# Side-chain swaps in an antibody Fv against an Enterococcus DUF3883 protein

The starting design was an antibody Fv modelled against a helical face of a DUF3883 domain-containing protein from Enterococcus. All structures and binding outcomes here were computational predictions, never measured in an assay.

Target: MGEEIVVKYEKNRLANYPNLARNVKQVSLTDDSLGYDIRSYNEDGTERQIEVKSTSSLKSKKLEFYLSANELQRAKILPNYLLYRVFDVEESPEIVMIESPFSIEKIDEIDITPTNYFVQIKTD

Starting design: VH: QVQLKESGPGLVQPSQTLSLTCTVSGFSITFYGVNWVRQATGRGLEWMGGVNSDGKTSYNSALKSRLTITRDTSKSQVFLKMHSLQSEDTATYYCARGYVDDPDDEDNSGAWGQGTTVTVSS VL: DIQMTQSPASLSASLGETVTIECRASEDDDPVVAWYQQKPGKSPQLLIYNADKLETGVPSRFSGSGSGTQYSLKINSLQSEDVASYFCQHHSNSPRTFGGGTKLELK

The two are predicted to dock like this:
């Protein structure tokens, strides 16, 4: 699973801060309403809110992935959001980290294309 | 299989600069950190410093002024450069894979290289 | 930097004896503590991590304990292959430090 790979990656990244490293947690297993998958930390103890998007495909120059509407909404409002793209998840995983990809400063640098629509027609 | 191997000169003159290379296989240095540890003959172990998976370095304060650790992720190599060598720098130098002391992680081994002996002699 | 004071510096024991090696940290900074074994002519190998957890493949006659500033490594029923030097390692928010080591020999 790509989320388990990211948990281990984050613990290794925090190897100099073992008390932070031990608190890295896959929060999606216990509370999927949080809008992200992994709770991790910066070295100063501030939180990282990590969304994981994994693929079996090899690393490519374009970062392309799907988000649900709820995931996108959460990504726009979470204060410490990061997206980790995990390529080649079943063999030799590579992680590309993107800080705040949907922030005001970055939103014009990305293309977001809706793929599904919820339709509601009132008949009265 | 995780492997680390140190290489570099075995004999160096005082005041010169030591350059060592740690070549790894079986893991990515973008996923695990690497540490340098040395041991003078018949003495204890001294942690020198390391580079984490994200490229950030940390150093033993006693060595920091003359020590630089770098890496080349494309070659799976970590480098140690230490200036102003003296006879007390004679030691076996090891590189070792960084690990997190996490009871829930079975792949938490601290794999070590076999070491390379460096003698500082005038 | 946190100092680890390891004792004894050397130890002689007979096969089948139980031995204990101790390390004291100069302060309690909520560390992780590890123990390493180094056989003559070989690189160190991890035995115990997080004070009391055995690394994979380590015989159950080894055990670790401790918290705060006081940590111990215990070897029950000493075997000839246990002749080695043993080191504790302290790590919190950097840097890492080793104890001075204990050289274990057979009588």
């Amino acid at each position: 699973m790509g989320e388990e790979i990211v948990v281990k990656y984050e613990k290794n990244r925090l190897a100099n801060y073992p008390n932070l490293a031990r608190n890295v947690k896959q929060v999606s297993l216990t509370d999927d309403s949080l809008g992200y998958d992994i709770r991790s930390y910066n070295e100063d103890g501030t939180e990282r809110q990590i969304e994981v998007k994994s693929t079996s495909s090899l690393k490519s120059k374009k970062l392309e992935f799907y988000l649900s509407a709820n995931e996108l909404q959460r990504a726009k409002i979470l204060p410490n959001y990061l997206l980790y793209r995990v390529f080649d998840v079943e063999e030799s995983p590579e992680i590309v980290m993107i800080e705040s990809p949907f922030s005001i400063e970055k939103i014009d640098e990305i293309d977001i294309t809706p793929t599904n629509y919820f339709v509601q027609i009132k008949t009265d | 299989q995780v492997q680390l191997k140190e290489s570099g000169p075995g004999l160096v003159q005082p005041s010169q600069t030591l350059s060592l290379t740690c070549t790894v296989s079986g893991f990515s240095i973008t996923f695990y950190g690497v540490n340098w540890v040395r041991q003078a003959t018949g003495r204890g172990l001294e942690w020198m410093g390391g580079v984490n998976s994200d490229g950030k370095t940390s150093y033993n304060s006693a060595l920091k002024s003359r020590l630089t650790i770098t890496r080349d992720t494309s070659k799976s190599q970590v480098f140690l450069k230490m200036h102003s060598l003296q006879s007390e720098d004679t030691a076996t130098y090891y590189c070792a894979r960084g690990y997190v002391d996490d009871p829930d992680d079975e792949d938490n081994s601290g794999a070590w290289g076999q070491g390379t002996t460096v003698t500082v002699s005038s | 930097d946190i100092q680890m004071t390891q004792s004894p510096a050397s130890l002689s024991a007979s096969l089948g004896e139980t031995v204990t090696i101790e390390c004291r940290a100069s302060e309690d900074d909520d560390p992780v503590v590890a123990w390493y074994q180094q056989k003559p002519g070989k690189s160190p190998q991890l035995l115990i991590y997080n004070a009391d957890k055995l690394e994979t493949g380590v015989p159950s006659r080894f055990s670790g304990s401790g918290s705060g500033t006081q940590y111990s490594l215990k070897i029950n029923s000493l075997q000839s292959e246990d002749v080695a030097s043993y080191f504790c390692q302290h790590h919190s928010n950097s840097p890492r430090t080793f104890g001075g080591g204990t050289k274990l020999e057979l009588k």

Binder residues carry H: (heavy) or L: (light), numbered sequentially along each chain; unprefixed residues are the target's.

H:Phe31 lay against Ile5, Lys8 and Tyr9 on a target helix, while the aspartates of CDR-H3 formed salt bridges with Lys8 and Lys11. CDR-H2 reached Arg13 and Glu43, and the light chain covered Asn16 through Asn19. Each candidate was made from the best design so far, the reference, and compared with it.

## H:Y99L, H:D102N and L:S92K

The H:Y99L, H:D102N, L:S92K candidate was predicted to bind far worse. H:Tyr99 and L:Ser92 had only grazed the target, but H:Asp102 had formed a salt bridge with Lys11, which neutral asparagine cannot do. No reliable pose emerged to test that explanation.

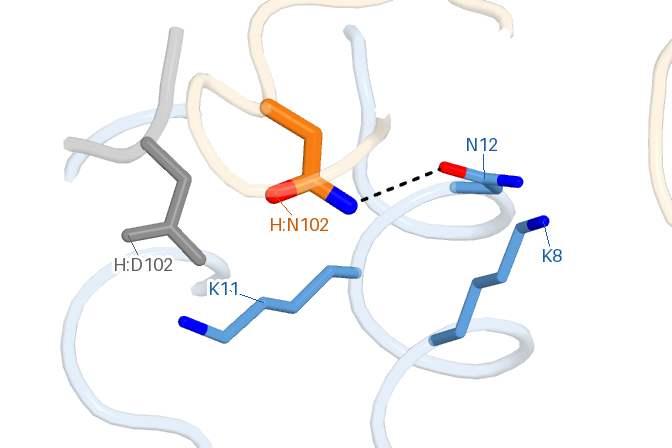
H:D102N near Lys8, Lys11 and Asn12, with the old side chain gray, the new one orange and target residues blue. These views use one predicted model apiece and draw its polar contacts as dashes; the text goes by what most predictions agree on, which may be fewer bonds.

## H:F31Y, H:D54G and H:D107V

With H:F31Y, H:D54G and H:D107V, predicted performance fell far below the reference. The swaps added a hydroxyl near Ile5, removed a side chain touching Arg13, and took away an acid paired with Lys8. The model could not place the candidate with confidence, leaving the cause open.

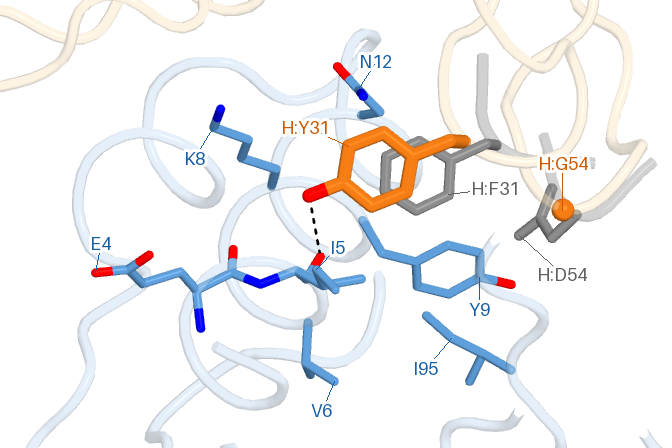
H:F31Y and H:D54G, with target residues including Ile5, Lys8 and Tyr9.

## H:D107E, L:H91L and L:R96Y

Introducing H:D107E, L:H91L and L:R96Y gave a much looser predicted partner. Glutamate preserved the charge that had faced Lys8, but CDR-L3 lost the histidine resting on Asn16 and Pro18 and the arginine hydrogen-bonded to Asn16. Disrupting that polar patch may have mattered, though the pose was too uncertain to tell.

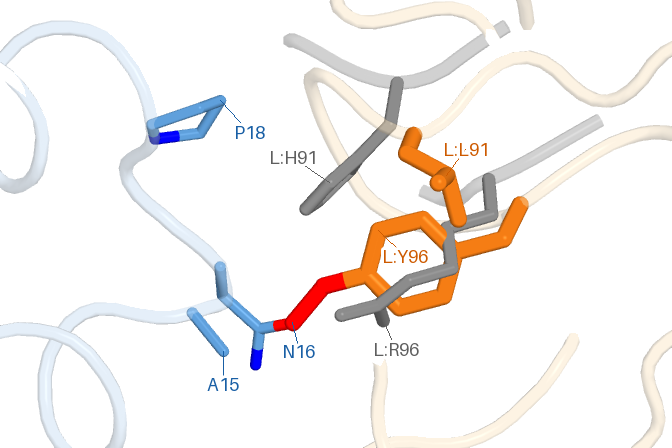
L:H91L and L:R96Y beside Ala15, Asn16 and Pro18.

## H:Y32R, H:D105P and L:S92Q

Together, H:Y32R, H:D105P and L:S92Q made for a far worse predicted binder. H:Tyr32 had hydrogen-bonded to Lys8, and H:Asp105 had paired with its charge. Adding a cation while removing an acid plausibly made that lysine less welcome, but there was no dependable pose.

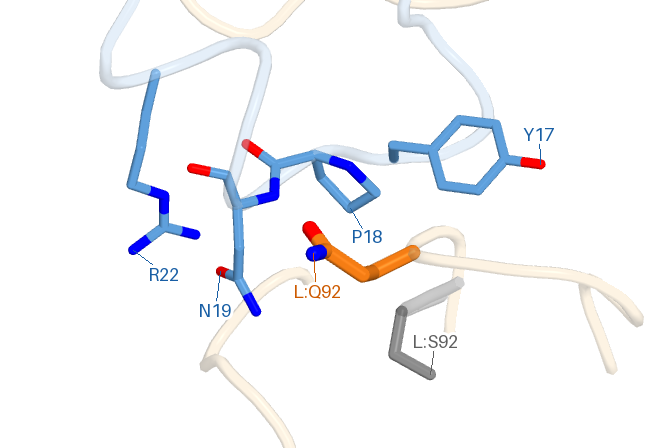
L:S92Q laid onto the earlier design's pose, near Tyr17, Pro18, Asn19 and Arg22.

## H:T30Y, L:N93E and L:S94F

For H:T30Y, L:N93E and L:S94F, the prediction was much weaker binding. H:Thr30 had brushed Tyr9, L:Asn93 had leaned on Tyr17, and L:Ser94 had no consistent contact. The new rings may have crowded the interface edges, although no convincing placement was found.

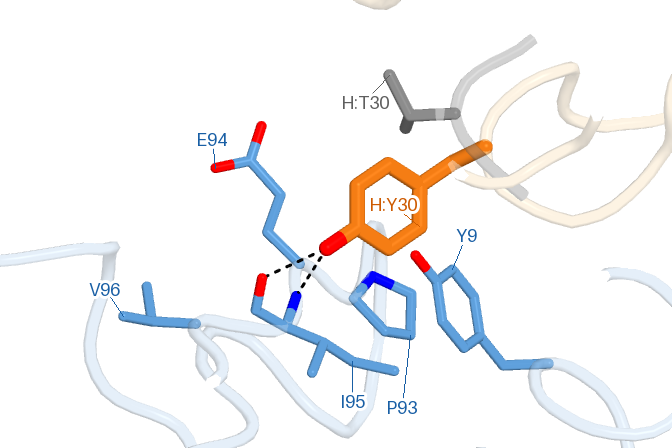
H:T30Y near Tyr9 and the stretch from Pro93 to Val96.

## H:Y32M, H:N52R and L:S94K

Compared with the reference, the H:Y32M, H:N52R, L:S94K candidate was computed to bind far more weakly. Methionine lacked the hydroxyl that tyrosine had offered Lys8, and arginine brought positive charge to a position near Arg13. Either might have hurt; the pose remained unresolved.

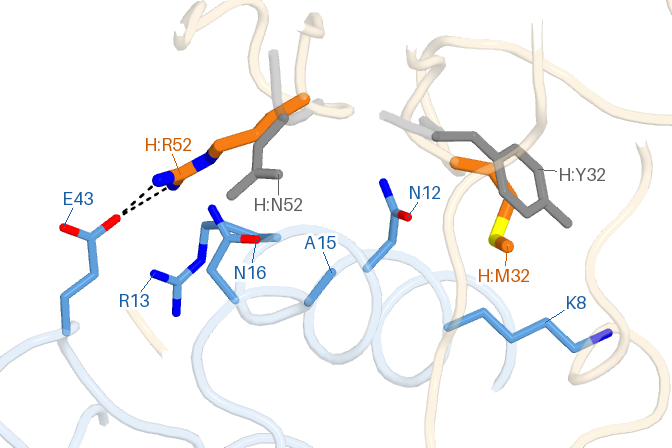
H:N52R and H:Y32M, with target residues including Lys8, Asn12 and Arg13.

## H:S53T, H:D107F and L:S92T

The H:S53T, H:D107F, L:S92T candidate was predicted to bind worse. H:Thr53 sat more snugly against Tyr9, Asn12 and Arg13 than serine had, and L:Thr92 remained peripheral. However, H:Phe107 only skimmed Lys8, giving up the salt bridge and backbone hydrogen bond, and H:Lys56 lost its packing with Glu43. Those losses may have outweighed the closer fit.

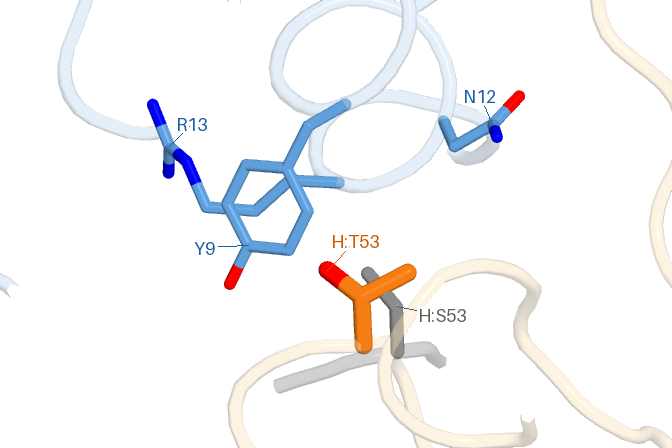
H:S53T beside Tyr9, Asn12 and Arg13.

## L:V32Y and L:S94A

The candidate with L:V32Y and L:S94A performed worse than the reference in the prediction. In CDR-L1, tyrosine kept valine's contact with Pro18 and added a hydrogen bond to Arg22, while L:Ala94 grazed Asn16. Meanwhile, L:His91 lost its seat on Asn16 and Pro18, perhaps offsetting the gain.

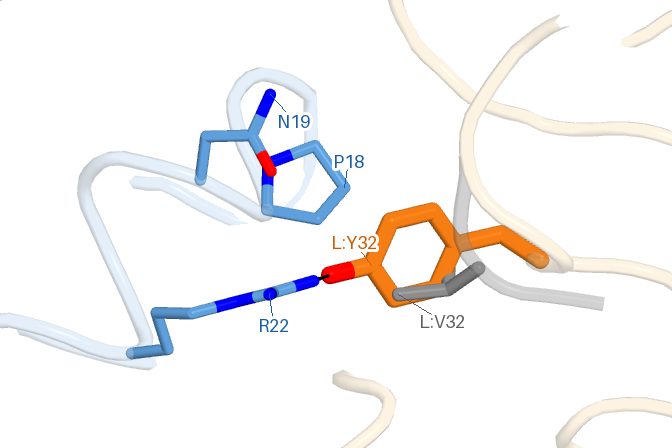
L:V32Y beside Pro18, Asn19 and Arg22.

## H:V100I, L:H91L and L:R96K

Building in H:V100I, L:H91L and L:R96K yielded a looser predicted partner. H:Ile100 rested on Lys11 where valine had met Ala15, and L:Lys96 preserved the hydrogen bond to Asn16. L:Leu91 kept only a glancing contact with Pro18, and H:Lys56 lost packing with Glu43, so poorer coverage was a possible cause.

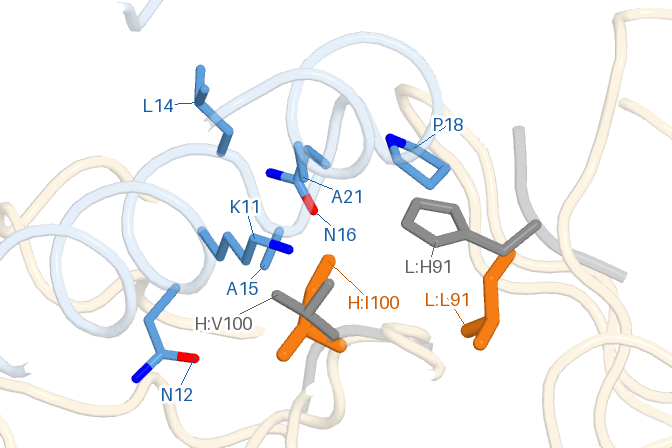
H:V100I and L:H91L, with target residues including Lys11, Ala15, Asn16 and Pro18.

## H:F31I and L:S92G

H:F31I with L:S92G made for a better predicted binder and became the reference. In CDR-H1, isoleucine retained the contacts with Ile5, Lys8 and Tyr9 and reached Ile95 on a strand; L:Gly92 stayed marginal. The backbone hydrogen bond to Asn12 passed from H:Phe31 to H:Gly33, and H:Ser53 settled against Tyr9, bonding to its backbone. A compact branched side chain may have seated the heavy chain better, despite lost packing at H:Lys56 and L:His91, but neither swap was tested alone.

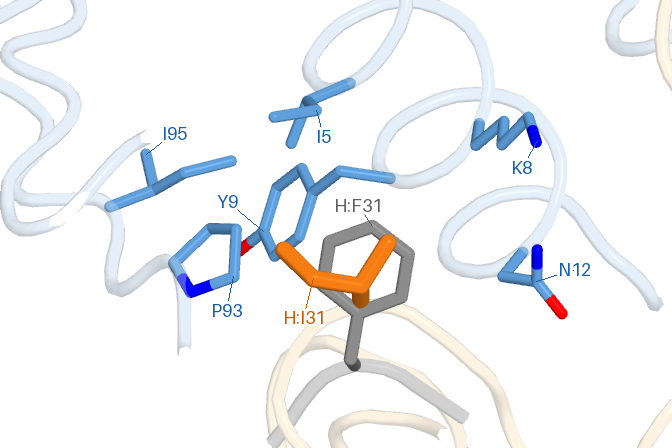
H:F31I among Ile5, Lys8, Tyr9, Asn12, Pro93 and Ile95.

## L:V32Y, L:S94A and L:R96K

For L:V32Y, L:S94A and L:R96K, the prediction was stronger binding, and all three were carried forward. L:Tyr32 covered Pro18 and hydrogen-bonded to Asn19 and Arg22, while L:Ala94 again brushed Asn16. L:Lys96 held Asn16 and added a bond to the Ala15 backbone, although H:Tyr32 and H:Gly33 lost their hydrogen bonds to Lys8 and Asn12.

The first two swaps had fared worse earlier. Both the lysine and the reference differed this time, so either could have explained the reversal.

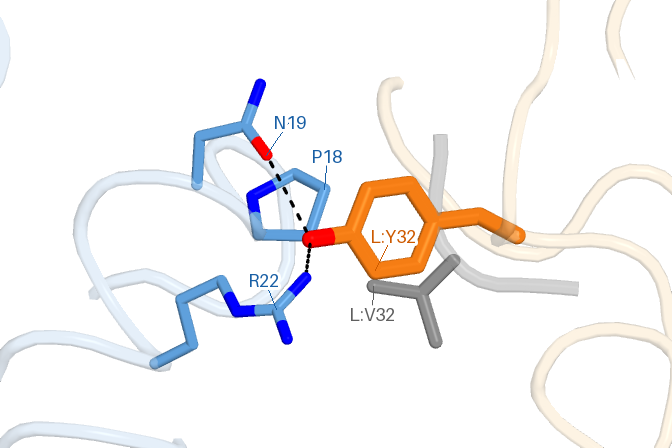
L:V32Y with Pro18, Asn19 and Arg22.

## H:G98D and L:Y32L

Against the new reference, the H:G98D, L:Y32L candidate was computed to bind far more weakly. Leucine still touched Pro18 but had no hydroxyl for Asn19 and Arg22, and H:Asp98 only skimmed Asn12 and Ala15. H:Ser58 and L:Lys96 also lost their hydrogen bonds to the Ala15–Asn16 loop. This broad loss of polar contacts probably contributed, whichever swap caused it.

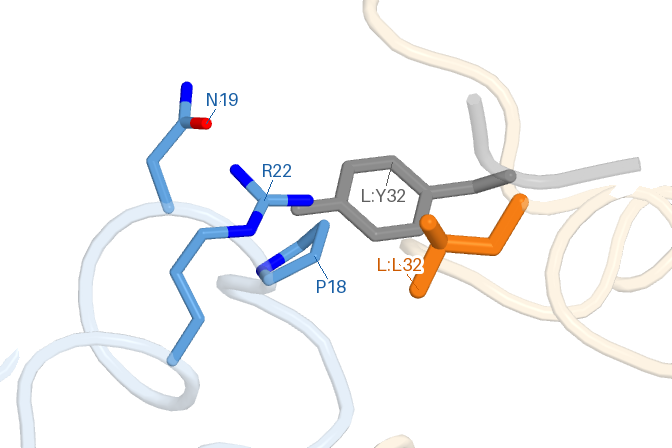
L:Y32L beside Pro18, Asn19 and Arg22.

## H:V100L and L:D30N

The H:V100L, L:D30N candidate was predicted to bind about as well, and the reference stayed. Leucine gave up valine's contacts with Lys11, Asn12 and Ala15, but neighboring H:Tyr99 took over against Lys11 and Asn12, and H:Gly33 regained its backbone bond, apparently compensating. At L:30, neither residue engaged the target consistently.

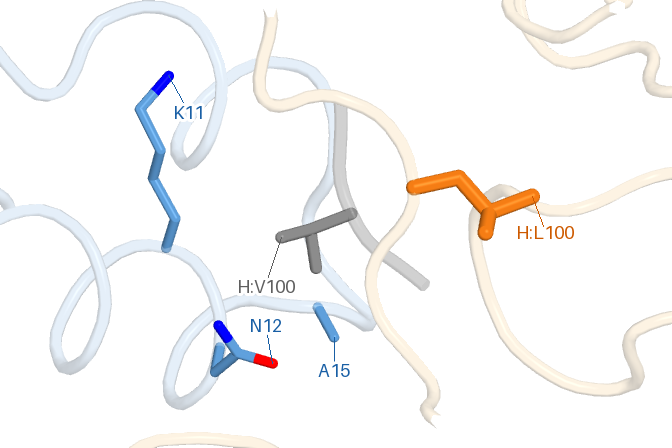
H:V100L near Lys11, Asn12 and Ala15.

## H:S28A, H:G33Y and L:D30N

With H:S28A, H:G33Y and L:D30N, predicted performance exceeded the reference, and this candidate replaced it. Where glycine had grazed Asn12, H:Tyr33 made a backbone hydrogen bond to it and laid its ring against Asn12 and Ala15, though H:Val100 lost Ala15. H:Tyr32 recovered its bond to Lys8, H:Ile31 reached Pro93, and H:Asn52 met Arg13. Since H:Ala28 only brushed Pro93 and L:Asn30 stayed clear, the tyrosine was the likeliest contributor, though it was not isolated.

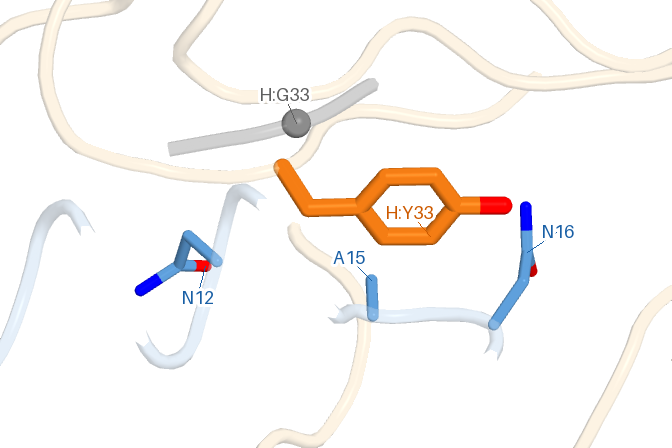
H:G33Y beside Asn12, Ala15 and Asn16.

## H:V100T and H:D101E

Introducing H:V100T and H:D101E left predicted binding essentially unchanged, so neither was kept. The longer glutamate preserved the backbone bond to Lys11, touched Pro18 and formed a salt bridge with Arg22. Threonine retained Asn12 but lost Lys11. The effects may have cancelled, or an exposed salt bridge may have been worth little in competition with water.

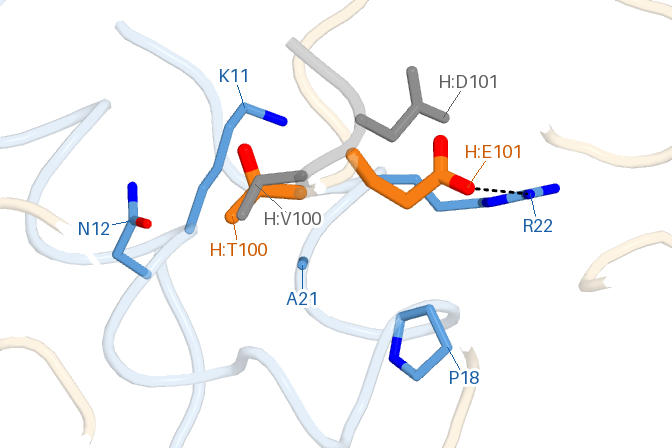
H:D101E and H:V100T, with target residues including Lys11, Asn12, Pro18 and Arg22.

## H:T30I, H:D54R and L:Y32W

H:T30I, H:D54R and L:Y32W made for a worse predicted binder. Isoleucine lost threonine's hydrogen bond to the Pro93 backbone. H:Arg54 kept Arg13 and reached Met97, but approached the like charge of Arg48. Tryptophan covered Pro18, Asn19 and Arg22 without tyrosine's hydrogen bonds, and bonds from H:Tyr32 to Lys8 and H:Ser53 to Asn12 also vanished. Extra bulk seemed a poor trade for these polar contacts.

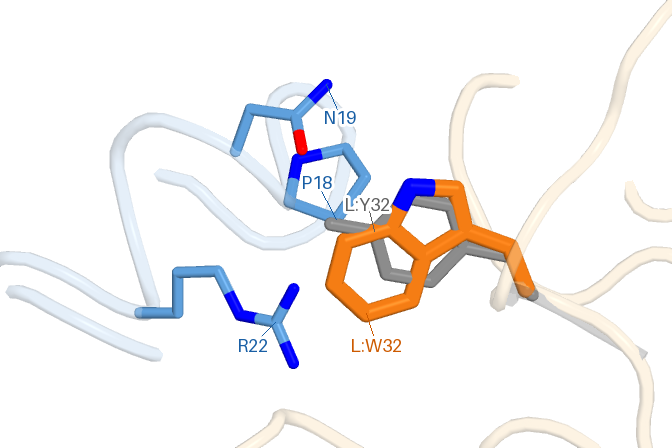
L:Y32W against Pro18, Asn19 and Arg22.

## The resulting design

The best design overall carried H:S28A, H:F31I, H:G33Y, L:D30N, L:V32Y, L:S92G, L:S94A and L:R96K. It was predicted to bind far better than the start, with a confidently modelled interface.

Final design: VH: QVQLKESGPGLVQPSQTLSLTCTVSGFAITIYYVNWVRQATGRGLEWMGGVNSDGKTSYNSALKSRLTITRDTSKSQVFLKMHSLQSEDTATYYCARGYVDDPDDEDNSGAWGQGTTVTVSS VL: DIQMTQSPASLSASLGETVTIECRASEDDNPYVAWYQQKPGKSPQLLIYNADKLETGVPSRFSGSGSGTQYSLKINSLQSEDVASYFCQHHGNAPKTFGGGTKLELK

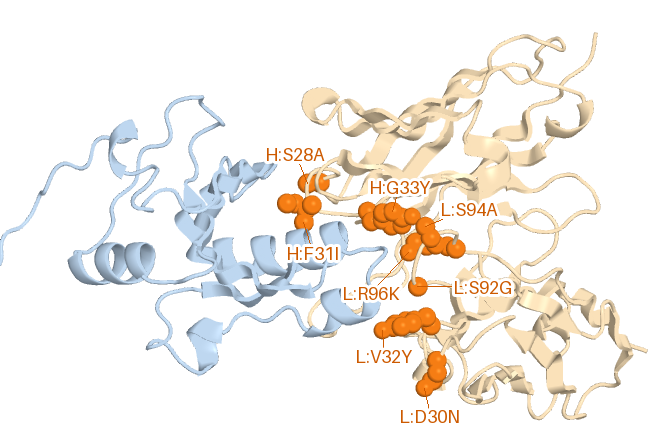
The whole final complex, with the target pale blue, the binder pale orange and side chains that differ from the start as orange spheres.

## What this target wants from a binder

The predictions favored a close fit along the helix from Ile5 to Arg13, with a branched hydrophobe at H:31 and tyrosines at H:32 and H:33 to engage Lys8, Asn12 and Ala15. Small polar residues at H:30, H:52 and H:53 supplied hydrogen bonds to the target's backbone, and H:Lys56 paired with Glu43.

Across the rest of the site, the favored design held Asn16 with H:Ser58 and L:Lys96, and used tyrosine at L:32 to cover Pro18 while bonding to Asn19 and Arg22. H:100 appeared more forgiving, accepting leucine or threonine.

The predictions argued against removing CDR-H3 acids near Lys8 and Lys11, placing cations near the target's basic residues, and exchanging hydrogen-bonding side chains at H:32 or L:32 for ones lacking the hydroxyl. Because every swap arrived with others, these preferences remained inferences from combinations.